The site on this target, an N-acetyltransferase domain-containing protein from Gammaproteobacteria, poses a problem of mixed chemistry. Aromatic rings lie among acids, bases and histidines, spread over helices, loops and strands. A binder must cover the oily surfaces without stranding polar groups away from water. The structures and binding outcomes described here all come from computation, not experiment.

Target sequence: MDIHLSAVSEDEFDALFSVVKQSLYVYVDSVFGWDDDFQRHRLKTDYEPNWFYWIEVAAERVGLLCFKPYACAYHIHLLIVLPEFQNQQIGKAMMYELHHRAHRENRSRVTLSSFACNTNAIRFYQSLGYQVEARDEHFFSLAFSLADFQA

Starting binder, a 64-residue minibinder: MYSARFLRKMLKYFRSKLRRRYGSDEPYRELLEALREAEEQGEDIFRFYERLKELLGDELERLQ

The predicted pose of the binder on its target:
Amino acid sequence: MDIHLSAVSEDEFDALFSVVKQSLYVYVDSVFGWDDDFQRHRLKTDYEPNWFYWIEVAAERVGLLCFKPYACAYHIHLLIVLPEFQNQQIGKAMMYELHHRAHRENRSRVTLSSFACNTNAIRFYQSLGYQVEARDEHFFSLAFSLADFQA
Amino acid sequence: MYSARFLRKMLKYFRSKLRRRYGSDEPYRELLEALREAEEQGEDIFRFYERLKELLGDELERLQ
């Protein structure tokens, strides 16, 4: 499966927001309550535009990725596969590509957080070798070590 | 003040982390009180979110 990442342009913000809302509404609403204007503000101010990518397979937009380099790591803010493309191993393929990229850049880790109630996401990351580093009532923090990574 | 509810819940969630980082509940109480006052006066409350980000550093960024 050939994964291609393409930059999200600034004029595509509404499309980006729609994808984020479709994926995260139920979790954000259950914990904090969902507010469209506040969430648009967070997406514009908490993240750099160049951290966002459309995930493409066979020239088709299948998902959205948001990640940043920090220290000797990547942090994944968002990994979203659109519902009609789920269960096709796209998430796994995207994570493998990120792990290889992190390895080539001599990074030691990939980190992320997930809502605790999203048990499918947590199971998915653990199946890839992610370890839970911290958790509380609402969130798990997970990390993947590249120390033993096989290119 | 549609955003104040969100910020109050975030402040409550981060209360223990603020206490651990600063050694007291004072940052939590000061922000919560200022938020209540701004809400009553109809003020723009997005600056309280920016202040919360400053106090927490990257812990807030890692939540999405």

At the outset, the binder's first helix lies against the target's F32 and F38, its third helix faces the target's F38, H41, R42 and D46, and its C-terminal end reaches the target's strands. Each mutant is compared with the parent sequence, the best design up to that point. Edits always name binder residues.

## Mutant 1: Q64E

Q64E gives a predicted loss. The binder's terminal glutamine only grazes the target, near L24, R42 and F115, and with glutamate the complex cannot be modelled reliably. A negative charge may be costly in this partly oily spot. The parent sequence stays.

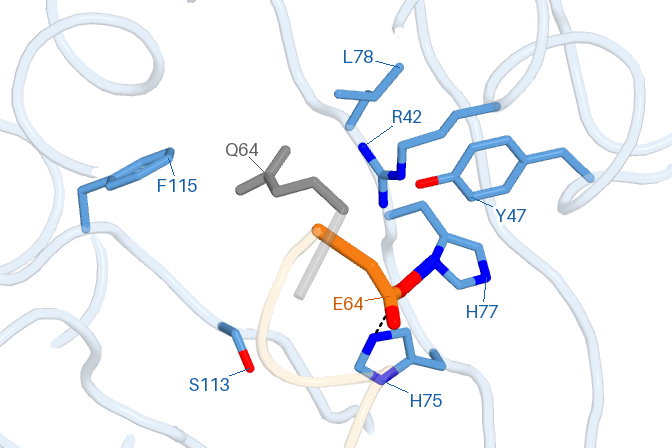
Q64E near target R42, Y47 and F115, with the old side chain gray, the new one orange and target residues blue. Here and below, any dashes link polar atoms that lie close in one sampled model; a bond that most other predictions lack is treated as absent in the text.

## Mutant 2: M10L/R62I

M10L/R62I brings a predicted gain and becomes the parent sequence. In the first helix, leucine keeps methionine's contact with target F32. In the fourth, arginine lay against target Y70 and H75, whereas isoleucine meets F32 and F139, plausible partners for a hydrocarbon side chain. Binder Y2 and S3 also acquire hydrogen bonds to target H41 and D35. Neither edit can be credited alone.

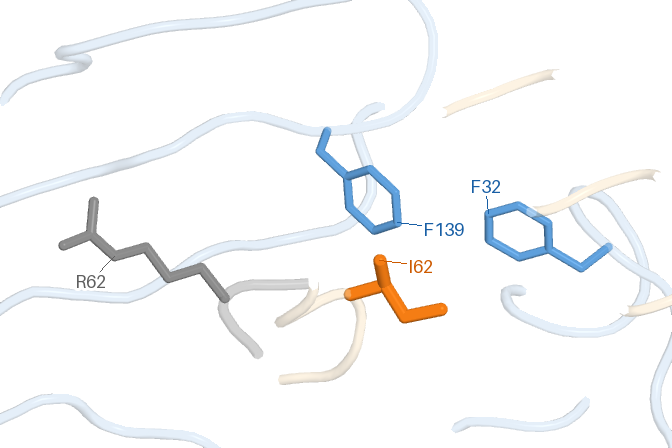
R62I beside target F32 and F139, with the old binder laid onto the new pose.

## Mutant 3: L10V

A large predicted loss follows L10V, which is discarded. Leucine rests on target F32, while valine yields no dependable model of the complex. Being shorter than leucine or methionine and less comfortable in a helix, valine may cover that ring poorly.

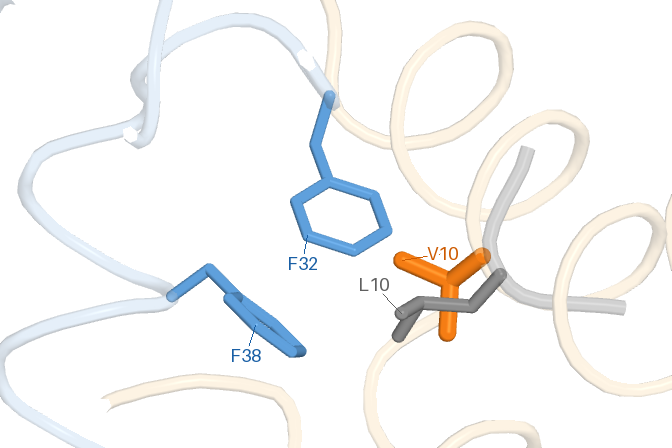
L10V with target F32 and F38.

## Mutant 4: F6L/L10G

F6L/L10G also produces a large predicted loss and is dropped. Binder F6 covers target F32 and F38, and L10 shares F32. With both shrunk, the binder's placement becomes uncertain. Glycine removes a side chain and tends to loosen helices, so it could explain much of this, though the edits are not separated.

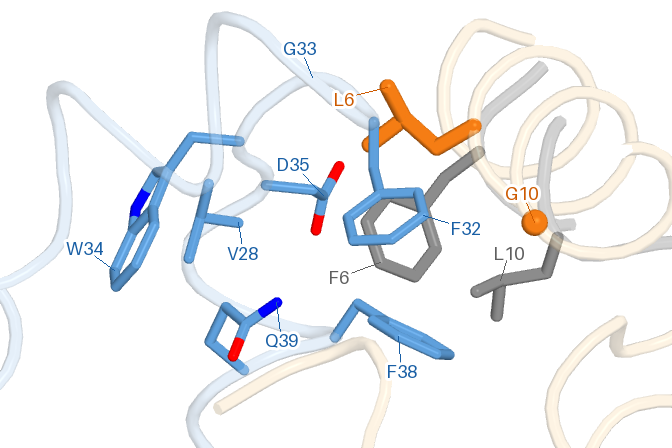
F6L/L10G near target V28, F32 and F38.

## Mutant 5: F6K

With F6K, the predicted loss is large, and the parent sequence stands. The ring that spanned target F32 and F38 gives way to a flexible, charged chain, and no trustworthy pose emerges. These phenylalanines probably need a broad nonpolar partner.

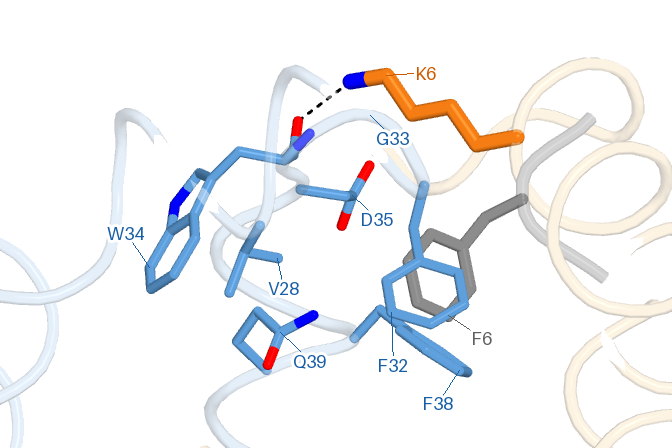
F6K facing target F32 and F38.

## Mutant 6: E61L

E61L yields a predicted gain and is carried forward. Glutamate, in the binder's fourth helix, formed a salt bridge with target K68; leucine instead lies against target H75 and H77. Exposed salt bridges are often worth little because water competes for both charges, so covering the histidine rings may be the better trade.

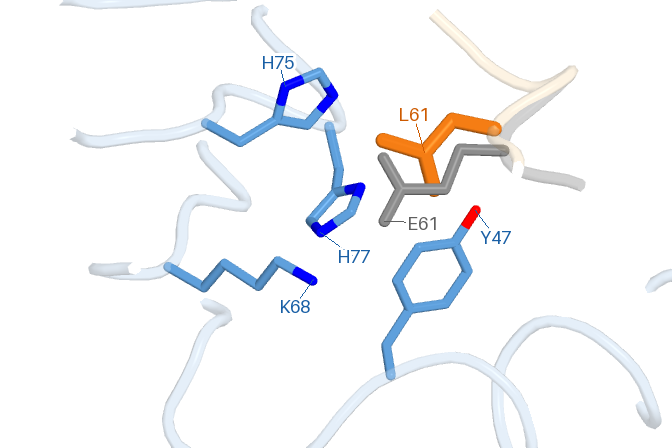
E61L among target K68, H75 and H77.

## Mutant 7: Y2L/K9L

The pair Y2L/K9L leads to a large predicted loss and is not kept. Tyrosine in the binder's opening loop touched target D37 and F38, and lysine lay along target F32. The mutant has no reliable pose, so neither edit can be singled out. Making the site's partners more oily is evidently not enough.

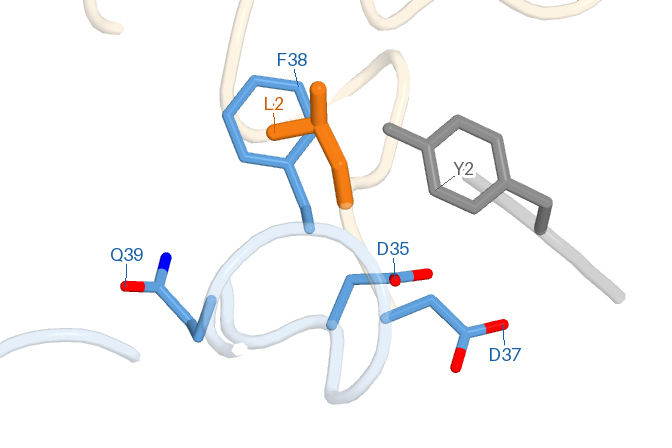
Y2L near target D37 and F38, with the mutant laid onto the earlier design's pose.

## Mutant 8: Q64P

Q64P registers a predicted gain, giving a new parent sequence. Where glutamine hardly engaged the target, proline nestles against target L24 and F115, and its backbone hydrogen-bonds to target R42 and Y47. Binder L61 also picks up target Y70 and a backbone hydrogen bond to H75. A rigid, nonpolar ring probably seats the chain's end better than glutamine or glutamate can.

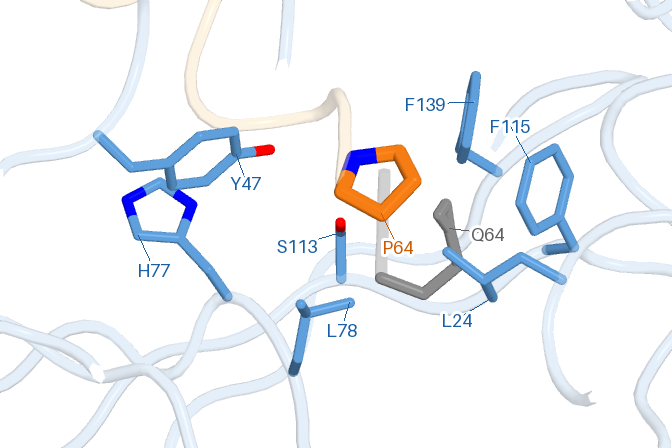
Q64P near target L24, Y47 and F115.

## Mutant 9: F46Y/E50R

For F46Y/E50R the result is a predicted gain, and both third-helix edits are kept. Tyrosine retains phenylalanine's contacts with target F38, H41 and R42 and adds a hydrogen bond to target D46. Glutamate at position 50 sat close to that same acid; arginine turns the repulsion into a salt bridge and hydrogen-bonds to target T45. Binder Y49 gives up its own hydrogen bond to D46. Both edits make chemical sense, but their shares are unknown.

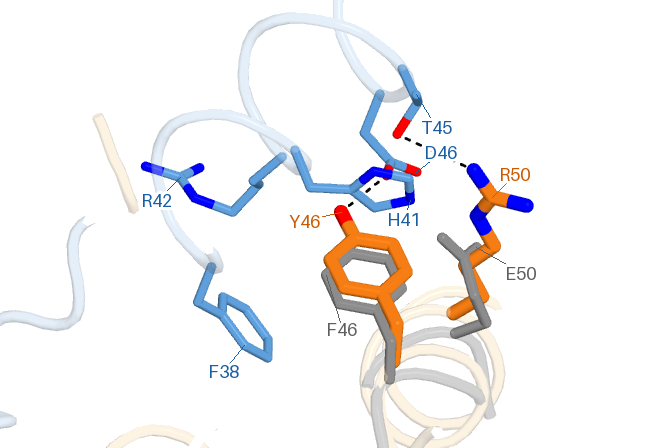
F46Y/E50R opposite target F38, H41, R42, T45 and D46.

## Mutant 10: Y2I/R50A

Y2I/R50A results in a large predicted loss and is set aside. Isoleucine still touches target D37 and F38 but lacks tyrosine's packing and hydrogen bond with H41. Alanine forfeits arginine's links to target T45 and D46, and binder Y46 loses its hydrogen bond to D46 as well. New hydrogen bonds from binder Y46 and Y49 apparently cannot compensate.

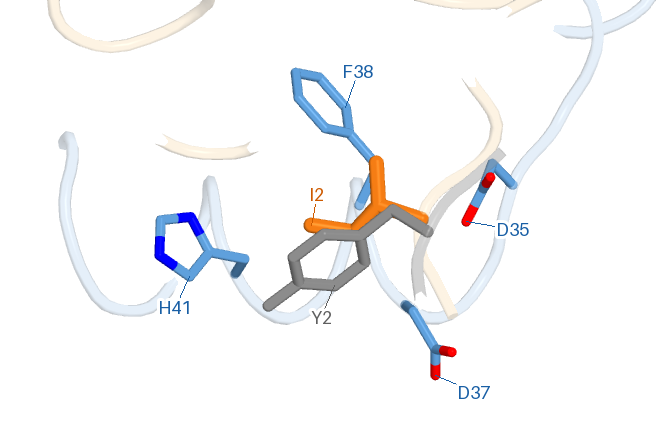
Y2I beside target D37, F38 and H41.

## Mutant 11: I62L

I62L comes out as a predicted loss, so isoleucine stays. Both residues hydrogen-bond through the backbone to target S113, but leucine leaves target F139 for Y70 and H75, where the original arginine lay. Added backbone hydrogen bonds to target H75 and H77 do not rescue it. Since these side chains are isomers, shape probably decides which rings they meet.

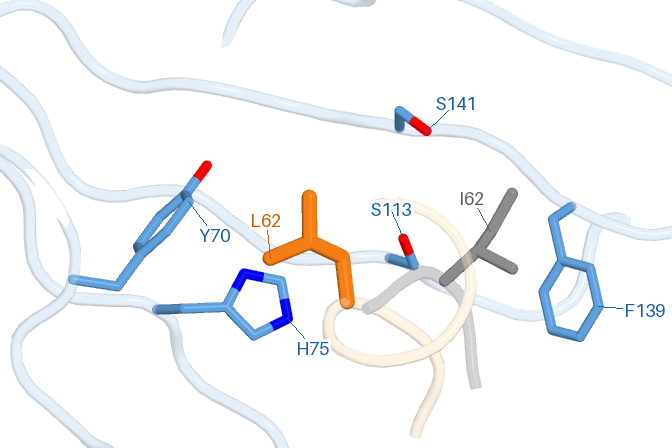
I62L among target Y70, H75, S113 and F139.

## Mutant 12: Y13N/Y49F

A large predicted loss accompanies Y13N/Y49F, leaving the parent sequence unchanged. Binder Y13 bridged target F32, H138 and F139 and hydrogen-bonded to D136, while binder Y49 lay on target F38, R42 and D46. The mutant cannot be placed with confidence. Removing the ring at position 13 seems the harsher change, but it is not tested alone.

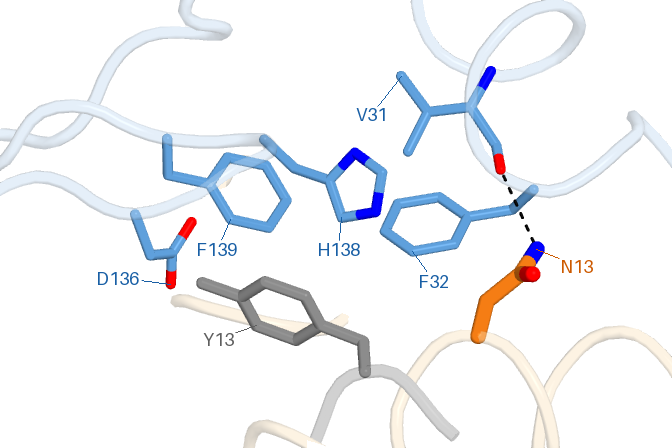
Y13N near target F32, D136, H138 and F139.

## Mutant 13: F6V

F6V shows a predicted loss and is not retained. Valine keeps target F38 and touches G33, but loses phenylalanine's contacts with F32 and Q39. The binder's third helix also rearranges its contacts around target R42, T45 and D46. Together with F6K, this suggests that a small nonpolar residue does better here than a charge, while a full ring does best.

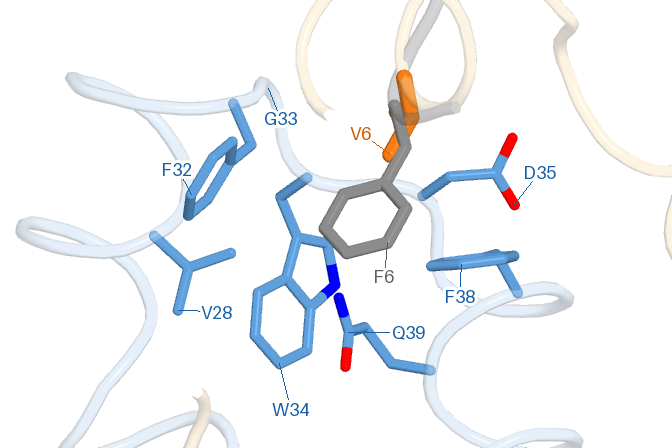
F6V with target F32, G33, F38 and Q39.

## Mutant 14: P64T

The edit P64T carries a predicted loss, and proline remains. Threonine touches target H77 and hydrogen-bonds to the backbone of S113, but abandons target L24 and F115 and the bonds to R42 and Y47. Like glutamine and glutamate, it seems unable to seat the terminus as proline does.

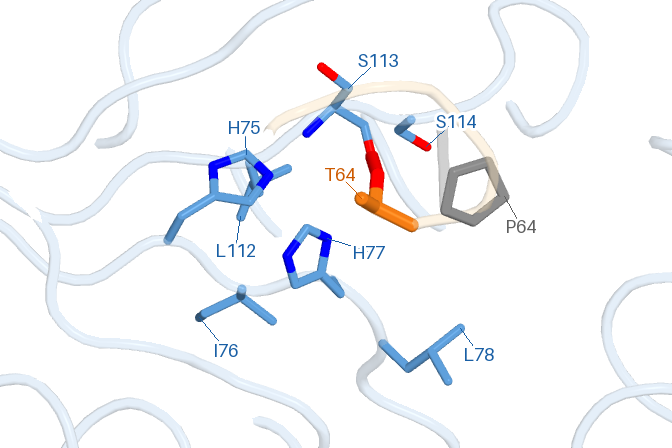
P64T near target H77 and S113.

## Mutant 15: L61A/I62T

L61A/I62T incurs a large predicted loss and goes no further. Alanine only brushes target H75 and S113, giving up leucine's packing on Y70 and H75 and its backbone hydrogen bond. Threonine still meets target F139 but loses the backbone bond to S113. Smaller side chains probably loosen this segment's hold on the strands.

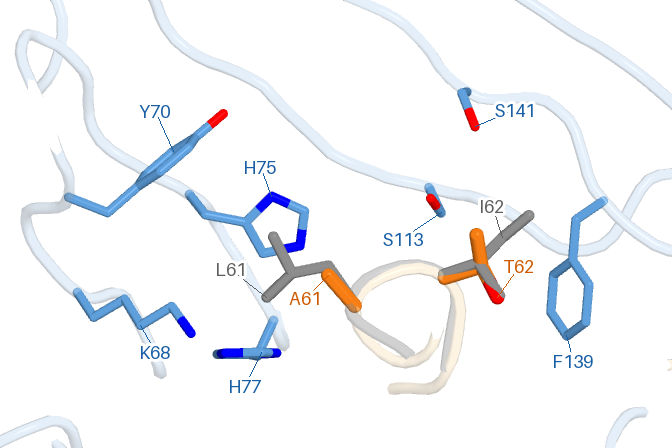
L61A/I62T against target Y70, H75, S113 and F139.

## Mutant 16: Y46R/L61R

With Y46R/L61R comes a large predicted loss, and neither edit is kept. Arginine at binder position 46 scarcely reaches target H41, losing tyrosine's contacts with F38, R42 and D46. Arginine at 61 still lies on target Y70 and H75, though without the backbone hydrogen bond. The contacts point more to position 46.

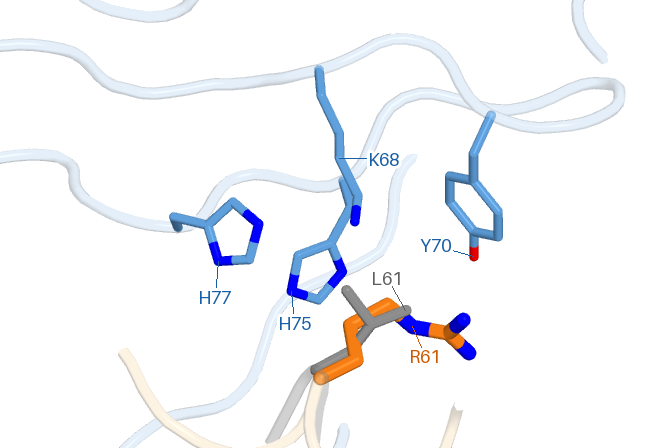
L61R near target K68, Y70 and H75.

## Mutant 17: R5P/L61T

R5P/L61T gives a large predicted loss, so the parent sequence holds. Binder R5 only skimmed the target around F32, and proline makes no lasting contact there. It may distort the first helix, which would fit binder Y2 parting from target H41. Threonine at 61 keeps touching target H75 but loses Y70 and the backbone hydrogen bond. Either edit could be responsible.

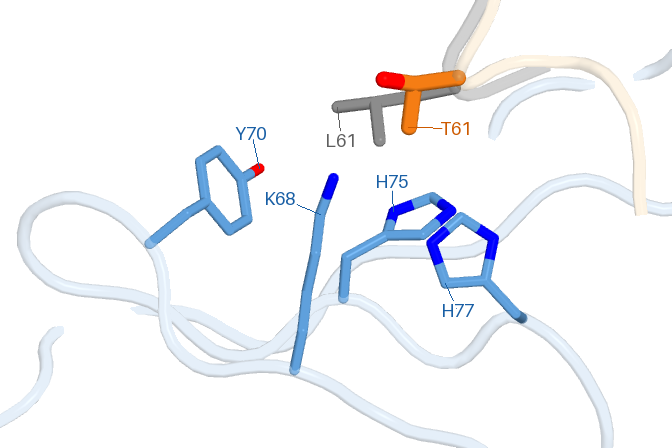
L61T near target Y70 and H75.

## Mutant 18: L7F

The outcome of L7F is a predicted loss, and leucine is retained. Leucine in the first helix touches target F38, whereas phenylalanine finds no stable partner on the target. The salt bridge from binder R50 to target D46 also disappears. The bulkier ring may fit poorly, though the contacts do not show why that bridge breaks.

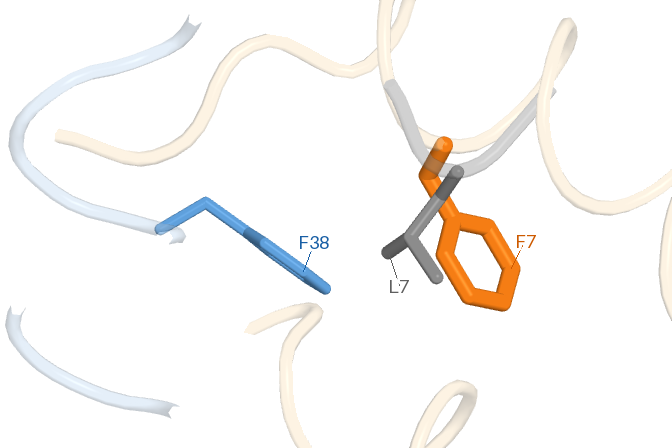
L7F beside target F38.

## Mutant 19: Y46R

Y46R alone produces a large predicted loss and is discarded. Arginine makes no persistent target contact where tyrosine touched F38, H41, R42 and D46, and binder R50 lets go of target T45 and D46. This edit could therefore account for mutant 16 by itself. Despite the nearby acid, the position seems to need a ring, and target R42 may repel a positive charge.

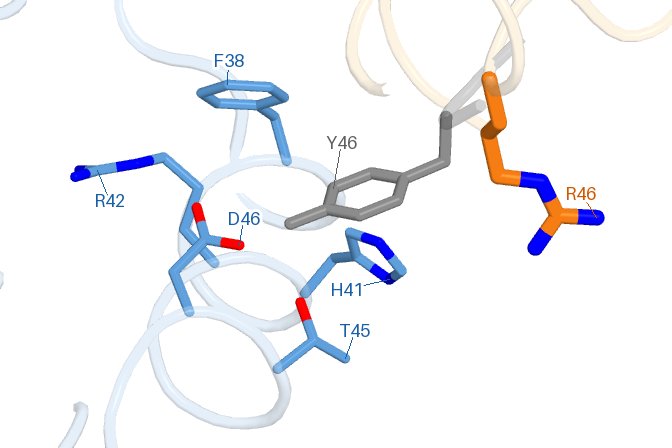
Y46R facing target F38, H41, R42, T45 and D46.

## What the target wants

The best design is mutant 9, which carries M10L/F46Y/E50R/E61L/R62I/Q64P and represents a large predicted gain over the start, with a confidently modelled interface.

Final sequence: MYSARFLRKLLKYFRSKLRRRYGSDEPYRELLEALREAEEQGEDIYRFYRRLKELLGDELLILP

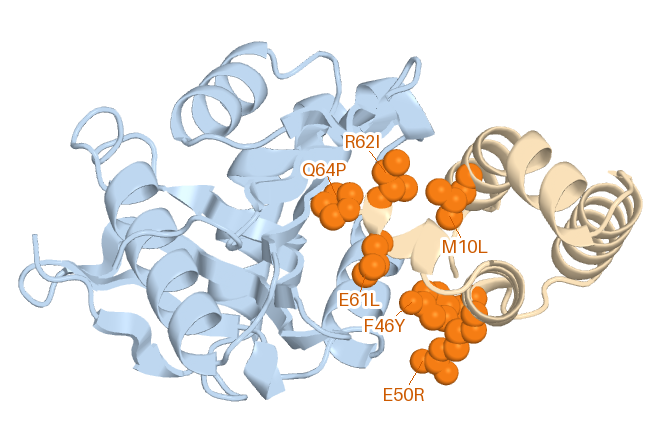
The whole final complex, with the target pale blue, the binder pale orange and side chains that differ from the start as orange spheres.

The predictions favor nonpolar cover for target F32 and F38, supplied by phenylalanine at binder position 6 and leucines at 7 and 10. Binder tyrosines 2 and 13 flank this patch and hydrogen-bond to target H41 and D136, although they were only replaced alongside other edits. Opposite target R42, T45 and D46, the favored arrangement is an aromatic residue at 46, supported by Y49, with positive R50 and K53 beside the acid. At the binder's end, the models prefer leucine at 61 on target Y70 and H75, isoleucine at 62 on F139, and proline at 64 against L24 and F115.

The predictions argue against shrinking positions 6 or 10, enlarging 7, placing a positive charge at 6 or 46, or ending the chain with a polar side chain. Even swapping isoleucine for leucine at 62 brings a predicted loss, so a side chain's shape deserves as much attention as its chemical class.